Nanobody recognition of excinuclease ABC subunit C

The target is bacterial excinuclease ABC subunit C, or a domain of it: MSEALKEEAREILETLSLTSFESCYPLSRDFETVPSNPGFYAFRHRRKGILYIGIGNNLRRRFRNGHKALSWAFVDRLDSDDVRIAIVEMGRRTPLEVEYLETRMIQSARPGYNTRMK

The starting nanobody, numbered sequentially rather than by an antibody scheme, is: QVQLVETGGGLVQAGGSLRLSCAASGNISSIFFMGWFRQAPGKQRELVAAIFRGGNTDYADSVKGRFTISRDNTKGSVYLQMNSLKPEDTAVYYCAAAVYISPTKLTGYWGRGTQVTVSS

Predicted complex (target, then binder):
Amino acid sequence: MSEALKEEAREILETLSLTSFESCYPLSRDFETVPSNPGFYAFRHRRKGILYIGIGNNLRRRFRNGHKALSWAFVDRLDSDDVRIAIVEMGRRTPLEVEYLETRMIQSARPGYNTRMK
Amino acid sequence: QVQLVETGGGLVQAGGSLRLSCAASGNISSIFFMGWFRQAPGKQRELVAAIFRGGNTDYADSVKGRFTISRDNTKGSVYLQMNSLKPEDTAVYYCAAAVYISPTKLTGYWGRGTQVTVSS
């Protein structure tokens, strides 16, 4: 079980990292192109890679209501054309599995916006 | 096209309070978020507080519990209540807005800044 979840975390992180940038979701108004499904997500920068990793029960609502990674991207003066969202749908995973997978991926990738204090 | 005008800065003793105001005009219906950013001499500009169109807020850790951002939903005005001020809060405070200029493109607008000085 634990080893299977470790491998699954690597697979999800690989998908979030390697989905072509052009296939990722743009920062559309009200995030209308983003599915309303539960899922894992990463804010991806065209050149810097993964900025932030997270989970949500309704991804569109999660982003539409406002997200701290977007305020950090604004502080860093990133062009909105260079930031998109990679998504892996949550599927049949339990809440405990989802928390483990998210934690494992963040520990492995150490995205700057997950760890930024200031 | 959005214009931002800050007011409320000034000199205050440590432990005191100030309230900053930011008036937004122009195409305010397209604002995604507004916020306050600050820059002290020799330091990088940093987020202080932001309020998003959906109502979520974000705060720098250094100001949590002391500063409160709020919004007048009808006017697009944003306020920063700064309590328990410390000398390290001394900076130029900028109002900023992230605004949709097309369905998928955000651009930033900045105010001129207002000086806040906290003396010990």
């Amino acid at each position: 079980m634990s080893e299977a979840l470790k491998e699954e975390a690597r697979e999800i992180l690989e998908t979030l990292s390697l989905t072509s940038f052009e296939s990722c979701y743009p920062l559309s108004r009200d995030f209308e192109t983003v599915p309303s499904n539960p899922g894992f997500y990463a804010f991806r920068h065209r050149r810097k890679g993964i900025l932030y990793i997270g989970i949500g029960n309704n991804l569109r609502r999660r982003f539409r209501n406002g997200h701290k990674a977007l305020s950090w991207a604004f502080v860093d003066r990133l062009d909105s054309d260079d930031v998109r969202i990679a998504i892996v749908e949550m599927g049949r995973r339990t809440p405990l599995e989802v928390e483990y997978l998210e934690t494992r991926m963040i520990q492995s990738a150490r995205p700057g916006y997950n760890t930024r204090m200031k | 096209q959005v214009q931002l005008v800050e007011t409320g800065g000034g000199l205050v003793q440590a432990g005191g309070s100030l309230r900053l105001s930011c008036a937004a005009s122009g195409n305010i219906s397209s604002i995604f978020f507004m916020g306050w950013f600050r820059q002290a001499p020799g330091k990088q500009r940093e987020l202080v507080a932001a309020i998003f169109r959906g109502g979520n807020t974000d705060y720098a850790d250094s100001v949590k519990g002391r500063f409160t951002i709020s919004r007048d939903n009808t006017k697009g005005s944003v306020y920063l209540q700064m309590n328990s001020l410390k000398p390290e809060d001394t900076a130029v405070y900028y109002c900023a807005a992230a605004v949709y200029i097309s369905p998928t493109k955000l651009t930033g607008y900045w105010g001129r800044g207002t000086q806040v000085t906290v003396s010990s």

All structures and outcomes here are computed predictions, untested by experiment.

1. The first candidate carries Ala96Asn in the binder's CDR3, where the alanine rests against target Phe74. Predicted affinity falls sharply, and the starting design remains the running best. No reliable binding arrangement emerges. A larger, polar amide probably fits badly where a methyl group meets an aromatic ring.

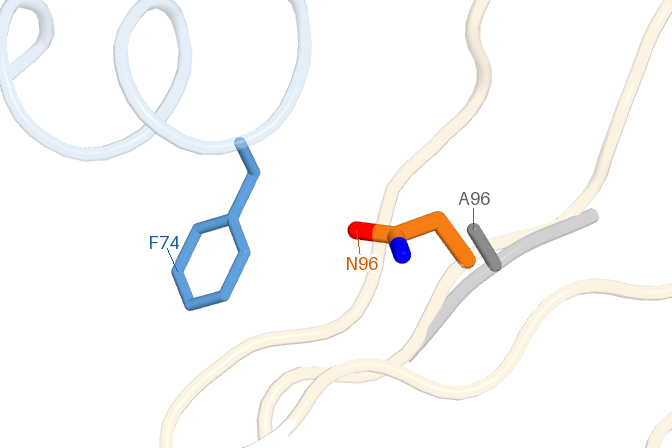
Binder change Ala96Asn beside target Phe74, with the old side chain gray, the new one orange and the target residue blue. Only one of the repeated predictions is pictured each time, with dashes for its possible hydrogen bonds; the text follows the consensus of the predictions, so the two can differ.

2. Next comes Phe33Asn + Phe52Thr + Thr104Ser. Phe33 in CDR1 touches target Ser71 and Phe74, Phe52 in CDR2 covers target Gly66 and His67, and Thr104 in CDR3 meets target Pro26 and Ser28. The calculation strongly disfavors the combination and cannot place the binder with confidence. Losing two aromatic surfaces is a plausible cause, although no change is isolated.

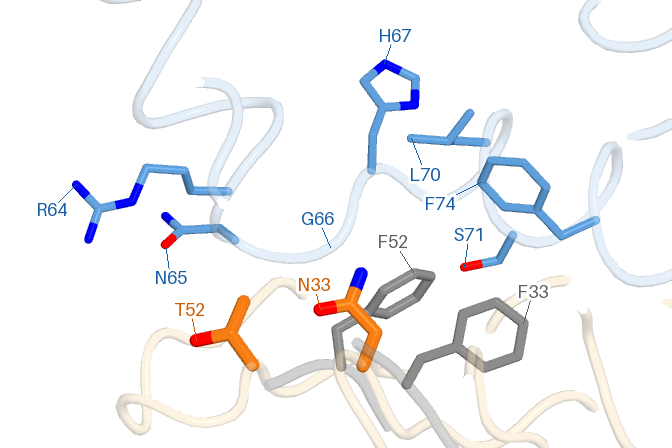
Phe52Thr and Phe33Asn, with target Gly66, His67, Ser71 and Phe74.

3. Lys105Tyr replaces a CDR3 lysine that forms salt bridges with target Asp79 and Asp81. The change is predicted to be harmless but brings no gain, and is not kept. Tyrosine lies against both aspartates and hydrogen-bonds to Asp79, which may compensate for the lost charge pairing.

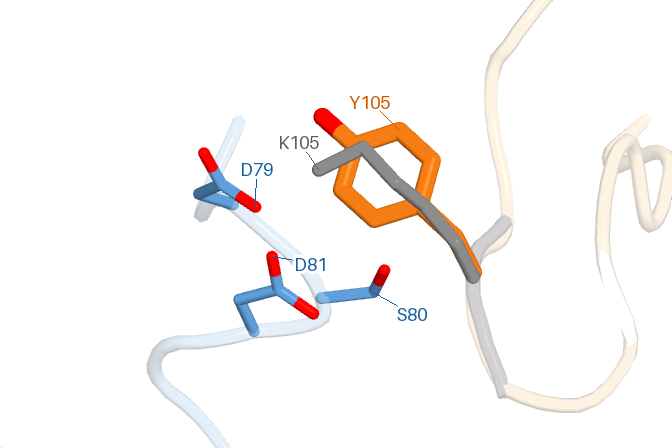
Lys105Tyr beside target Asp79, Ser80 and Asp81.

4. Tyr100Trp alters a CDR3 residue that lies along target Ser28 and Arg29 and hydrogen-bonds to the Ser28 backbone. Predicted affinity rises, and this candidate becomes the running best. Tryptophan gives up the hydrogen bond but also reaches target Leu27 and Phe31, suggesting that broad coverage of this loop is worth more. Other contacts shift too: binder Arg53, for example, gains a hydrogen bond to the target Arg29 backbone, while binder Ser30 loses its bond to that residue.

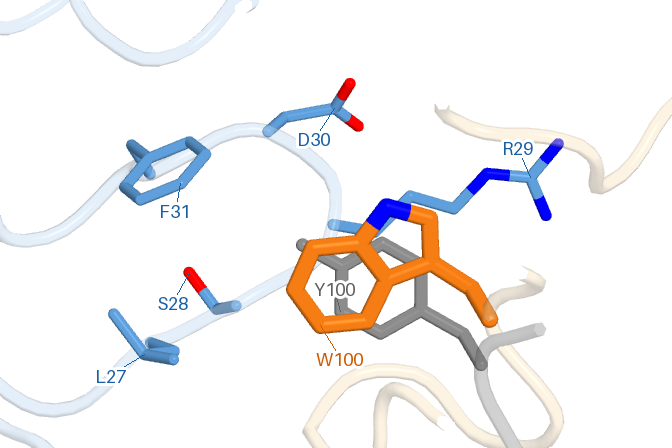
Tyr100Trp with the target stretch from Leu27 to Phe31.

5. In Pro103Trp, the residue replaced is a CDR3 proline whose backbone hydrogen-bonds to that of target Arg29. Predicted affinity is about the same, so proline stays. Tryptophan preserves the backbone bond, spreads over target Arg29, Asp30 and Glu32, and hydrogen-bonds to Glu32. The contacts do not explain why these additions yield no advantage.

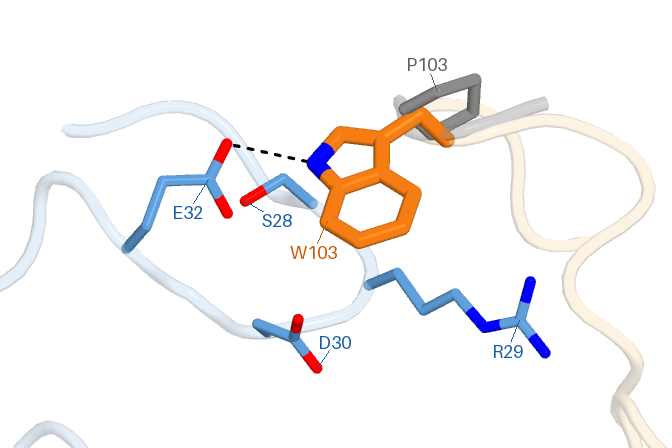
Pro103Trp near target Arg29, Asp30 and Glu32.

6. Pro103Ala puts a small side chain in place of the same proline, paired through its backbone with target Arg29. The calculation has no clear preference, and the running best stands. The backbone bond again survives. Together with the tryptophan result, this suggests that the main chain does the useful work here.

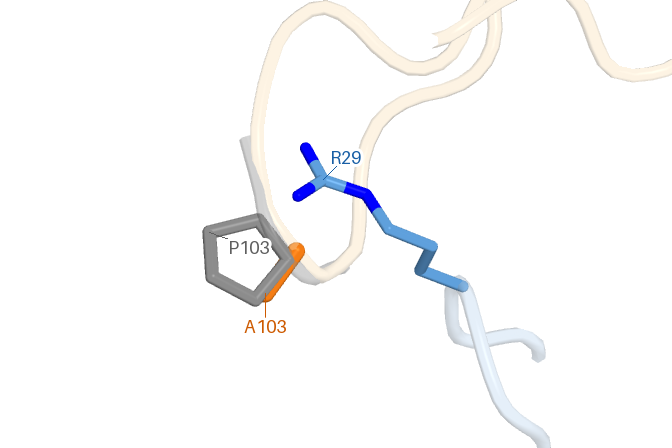
Pro103Ala next to target Arg29.

7. Phe33Tyr + Arg53Leu + Asp58Tyr spans CDR1 and CDR2. In the running best, Phe33 touches target Ser71 and Phe74, and Asp58 touches target Lys68. Arg53 forms a salt bridge with target Asp30 and hydrogen-bonds to the target backbone at Arg29 and Arg64. The candidate is a poorer predicted binder and is dropped. Both tyrosines retain the earlier packing, and Tyr33 adds a bond to the Ser71 backbone, but Leu53 makes no lasting contact. The loss of arginine's polar interactions may be responsible, though either tyrosine could contribute.

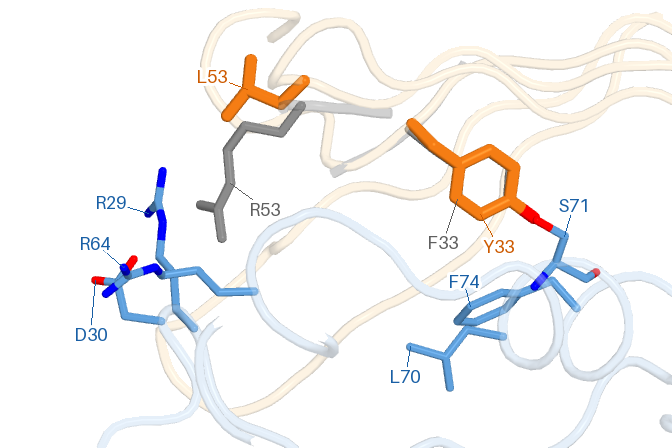
Phe33Tyr and Arg53Leu, with target Arg29, Asp30, Arg64, Ser71 and Phe74.

8. Trp100Glu + Thr104Tyr + Thr107Leu lies wholly within CDR3. Trp100 covers target Leu27, Ser28, Arg29 and Phe31, whereas Thr104 only grazes target Leu27, Ser28, Ser80 and Asp81, and Thr107 brushes target Phe74. The set is predicted to be very harmful and is discarded. No dependable complex is modelled. Exchanging a broad ring for a carboxylate is a likely cause, but crowding by the two larger residues is also possible.

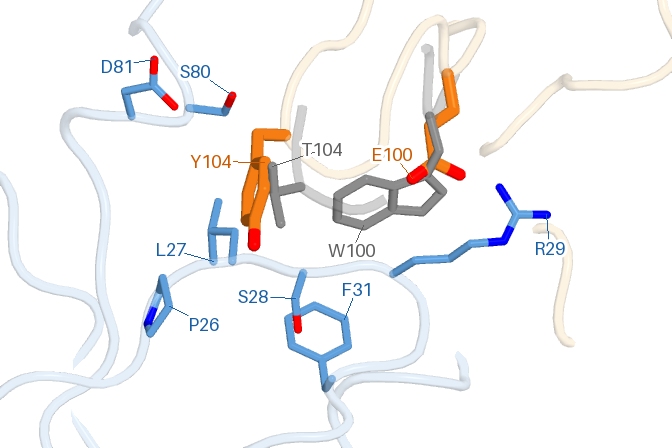
Thr104Tyr and Trp100Glu, with target Pro26 to Arg29, Phe31, Ser80 and Asp81.

9. Phe32Met changes a CDR1 residue nestled against target Phe31, Gly66 and Leu70. Predicted affinity holds roughly level, and phenylalanine is retained. Methionine keeps the contacts with Gly66 and Leu70 and trades target Phe31 for Ser71. A flexible hydrophobic chain can apparently stand in for the ring.

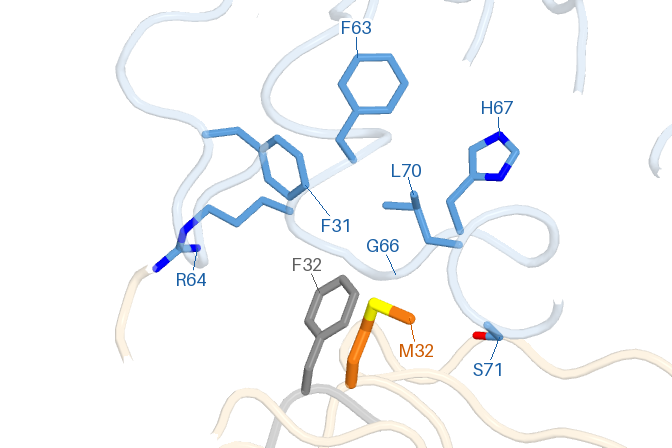
Phe32Met among target Phe31, Gly66, Leu70 and Ser71.

10. Phe32Tyr + Pro103Phe + Leu106Lys alters that same phenylalanine, the proline paired with target Arg29, and a CDR3 leucine that touches target Phe74 and hydrogen-bonds through its backbone to target Ser80. The candidate is far inferior by the score and is set aside. Tyr32 keeps its packing and adds bonds to the target backbone at Phe63 and His67, but neither Phe103 nor Lys106 holds a stable contact. Since position 103 tolerates both small and large residues, the charge at 106 is the stronger suspect.

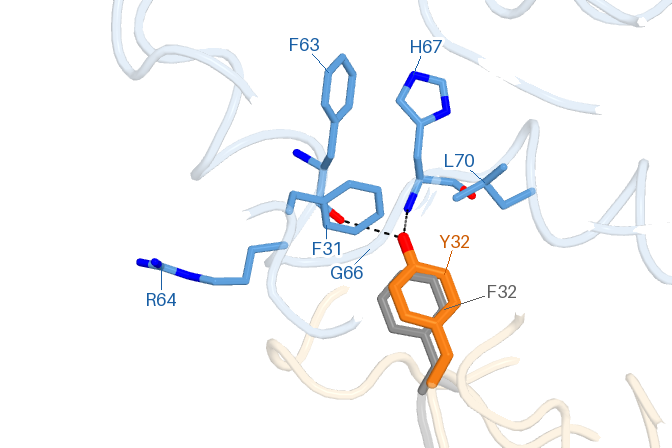
Phe32Tyr with target Phe31, Phe63, Gly66, His67 and Leu70.

11. Leu106Arg changes only the leucine that contacts target Phe74 and Ser80. Predicted affinity falls steeply, so leucine stays. Arginine rests on Ser80 but loses both the backbone hydrogen bond and the Phe74 contact, and some CDR1 and CDR2 contacts also disappear. A long, charged chain seems ill suited to this hydrophobic spot, in line with the preceding lysine candidate.

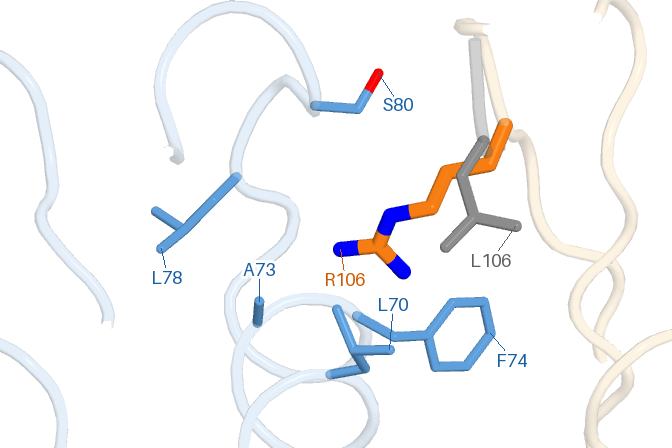
Leu106Arg near target Leu70, Phe74, Leu78 and Ser80.

12. Phe33His + Trp100Asp + Pro103Gln replaces the ring on target Ser71 and Phe74, the ring on the target loop around Ser28, and the proline bonded to target Arg29. This is a much poorer predicted binder and goes no further. Its position on the target is uncertain. Making two hydrophobic contact residues more polar probably costs too much, though their shares cannot be separated.

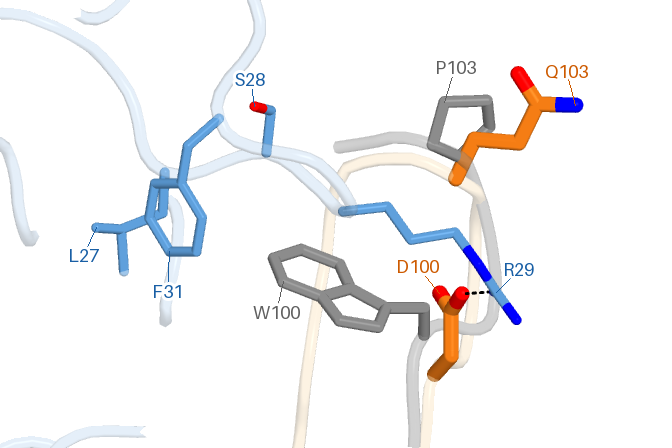
Trp100Asp and Pro103Gln, with target Leu27, Ser28, Arg29 and Phe31.

13. Asp58Asn removes the charge from the CDR2 residue lying against target Lys68. The calculation favors the change, which joins Trp100 in the running best. Asparagine keeps the Lys68 contact and hydrogen-bonds to target Ser71, as aspartate does in the starting design. Binder Ser30, Phe37 and Asn56 gain contacts, while Arg53 loses its bonds to the target backbone and Trp100 leaves target Phe31. The amide may be a better partner for Ser71, although the wider rearrangement could also matter.

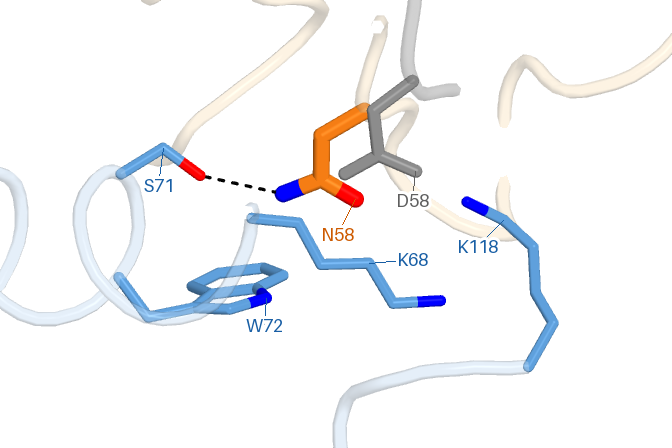
Asp58Asn with target Lys68, Ser71, Trp72 and Lys118.

14. Gly108Pro concerns a CDR3 glycine in only glancing contact with target Phe74. Predicted affinity hardly moves, and the change is not adopted. Proline sits more fully against the ring, but perhaps adds little because other binder residues already surround it.

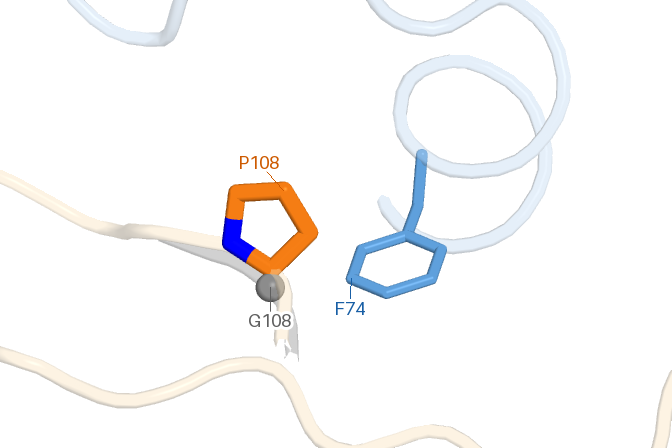
Gly108Pro beside target Phe74.

15. Ser30Ala removes the hydroxyl of a CDR1 serine that now hydrogen-bonds to target Arg29. The change is predicted to be neutral, leaving the running best as it is. Alanine only skims Arg29, so the hydrogen bond appears to be worth little, as is common when water can replace a polar partner.

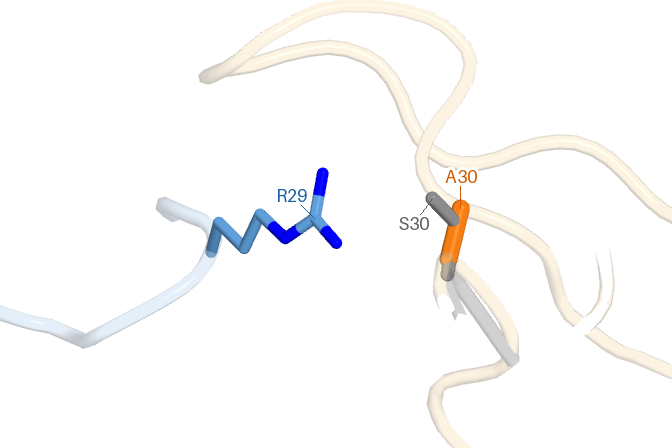
Ser30Ala next to target Arg29.

16. Ser30Pro replaces the same serine, again removing its bond to target Arg29. The calculation disfavors this candidate, and serine remains. Proline leans on Arg29 and binder Arg53 gains a salt bridge to target Asp30, but binder Asn56 and Asn58 lose their hydrogen bonds to target Gly66 and Ser71. Because alanine is tolerated, proline's constraint on the backbone is a likelier cause than the missing hydroxyl.

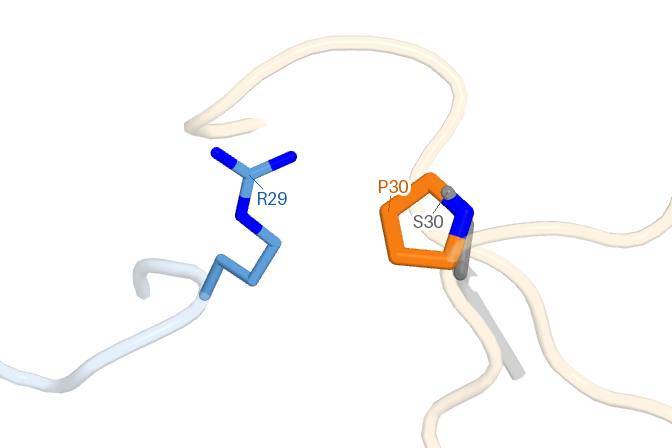
Ser30Pro next to target Arg29.

17. Phe33Leu + Ile101Thr + Ser102Gly changes the ring touching target Ser71 and Phe74, along with two CDR3 residues that have no persistent target contact. Predicted affinity rises, and all three changes are kept. Leu33 retains only the Phe74 contact, while Thr101 and Gly102 still have no steady partner. Binder Thr104 gains contact with target Pro26, and binder Phe32 loses target Gly66. The contacts do not clearly explain the gain, which could reflect the fit of leucine or an altered CDR3 shape.

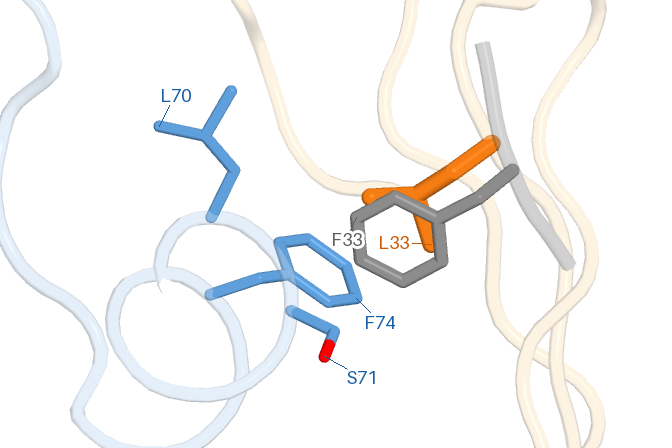
Phe33Leu with target Leu70, Ser71 and Phe74.

The best design overall carries Phe33Leu + Asp58Asn + Tyr100Trp + Ile101Thr + Ser102Gly. It is a far better predicted binder than the start, with a confidently modelled interface. Its sequence is: QVQLVETGGGLVQAGGSLRLSCAASGNISSIFLMGWFRQAPGKQRELVAAIFRGGNTNYADSVKGRFTISRDNTKGSVYLQMNSLKPEDTAVYYCAAAVWTGPTKLTGYWGRGTQVTVSS

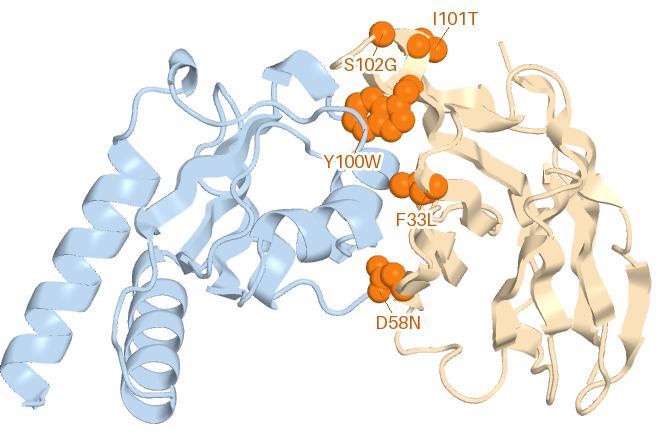
The final complex, with the target pale blue, the binder pale orange and the side chains that differ from the start as orange spheres.

The predictions favor a binder that surrounds target Phe74 and neighbouring Val75 with nonpolar side chains. In the final design, Leu33, Ala96 and Ala98 do this together with framework residues Phe37, Leu47 and Trp110. Small alanine is strongly preferred to asparagine at binder position 96, and leucine to arginine at 106. Position 33 accepts phenylalanine or leucine; more polar residues appear there only in disfavored combinations.

On the target loop from Leu27 to Arg29, the predictions favor a broad aromatic residue at binder position 100, with tryptophan ahead of tyrosine. Along the target stretch from Asn65 to Ser71, they favor asparagine at 58, accept phenylalanine or methionine at 32, and retain Phe52, which is never changed alone. Binder positions 103, 105 and 108 tolerate the single changes tried, but added contacts there bring no predicted gain. The changes to avoid, by these calculations, are polar or charged groups at 96 and 106, proline at 30 and, on the less direct evidence of combined changes, an acidic residue at 100.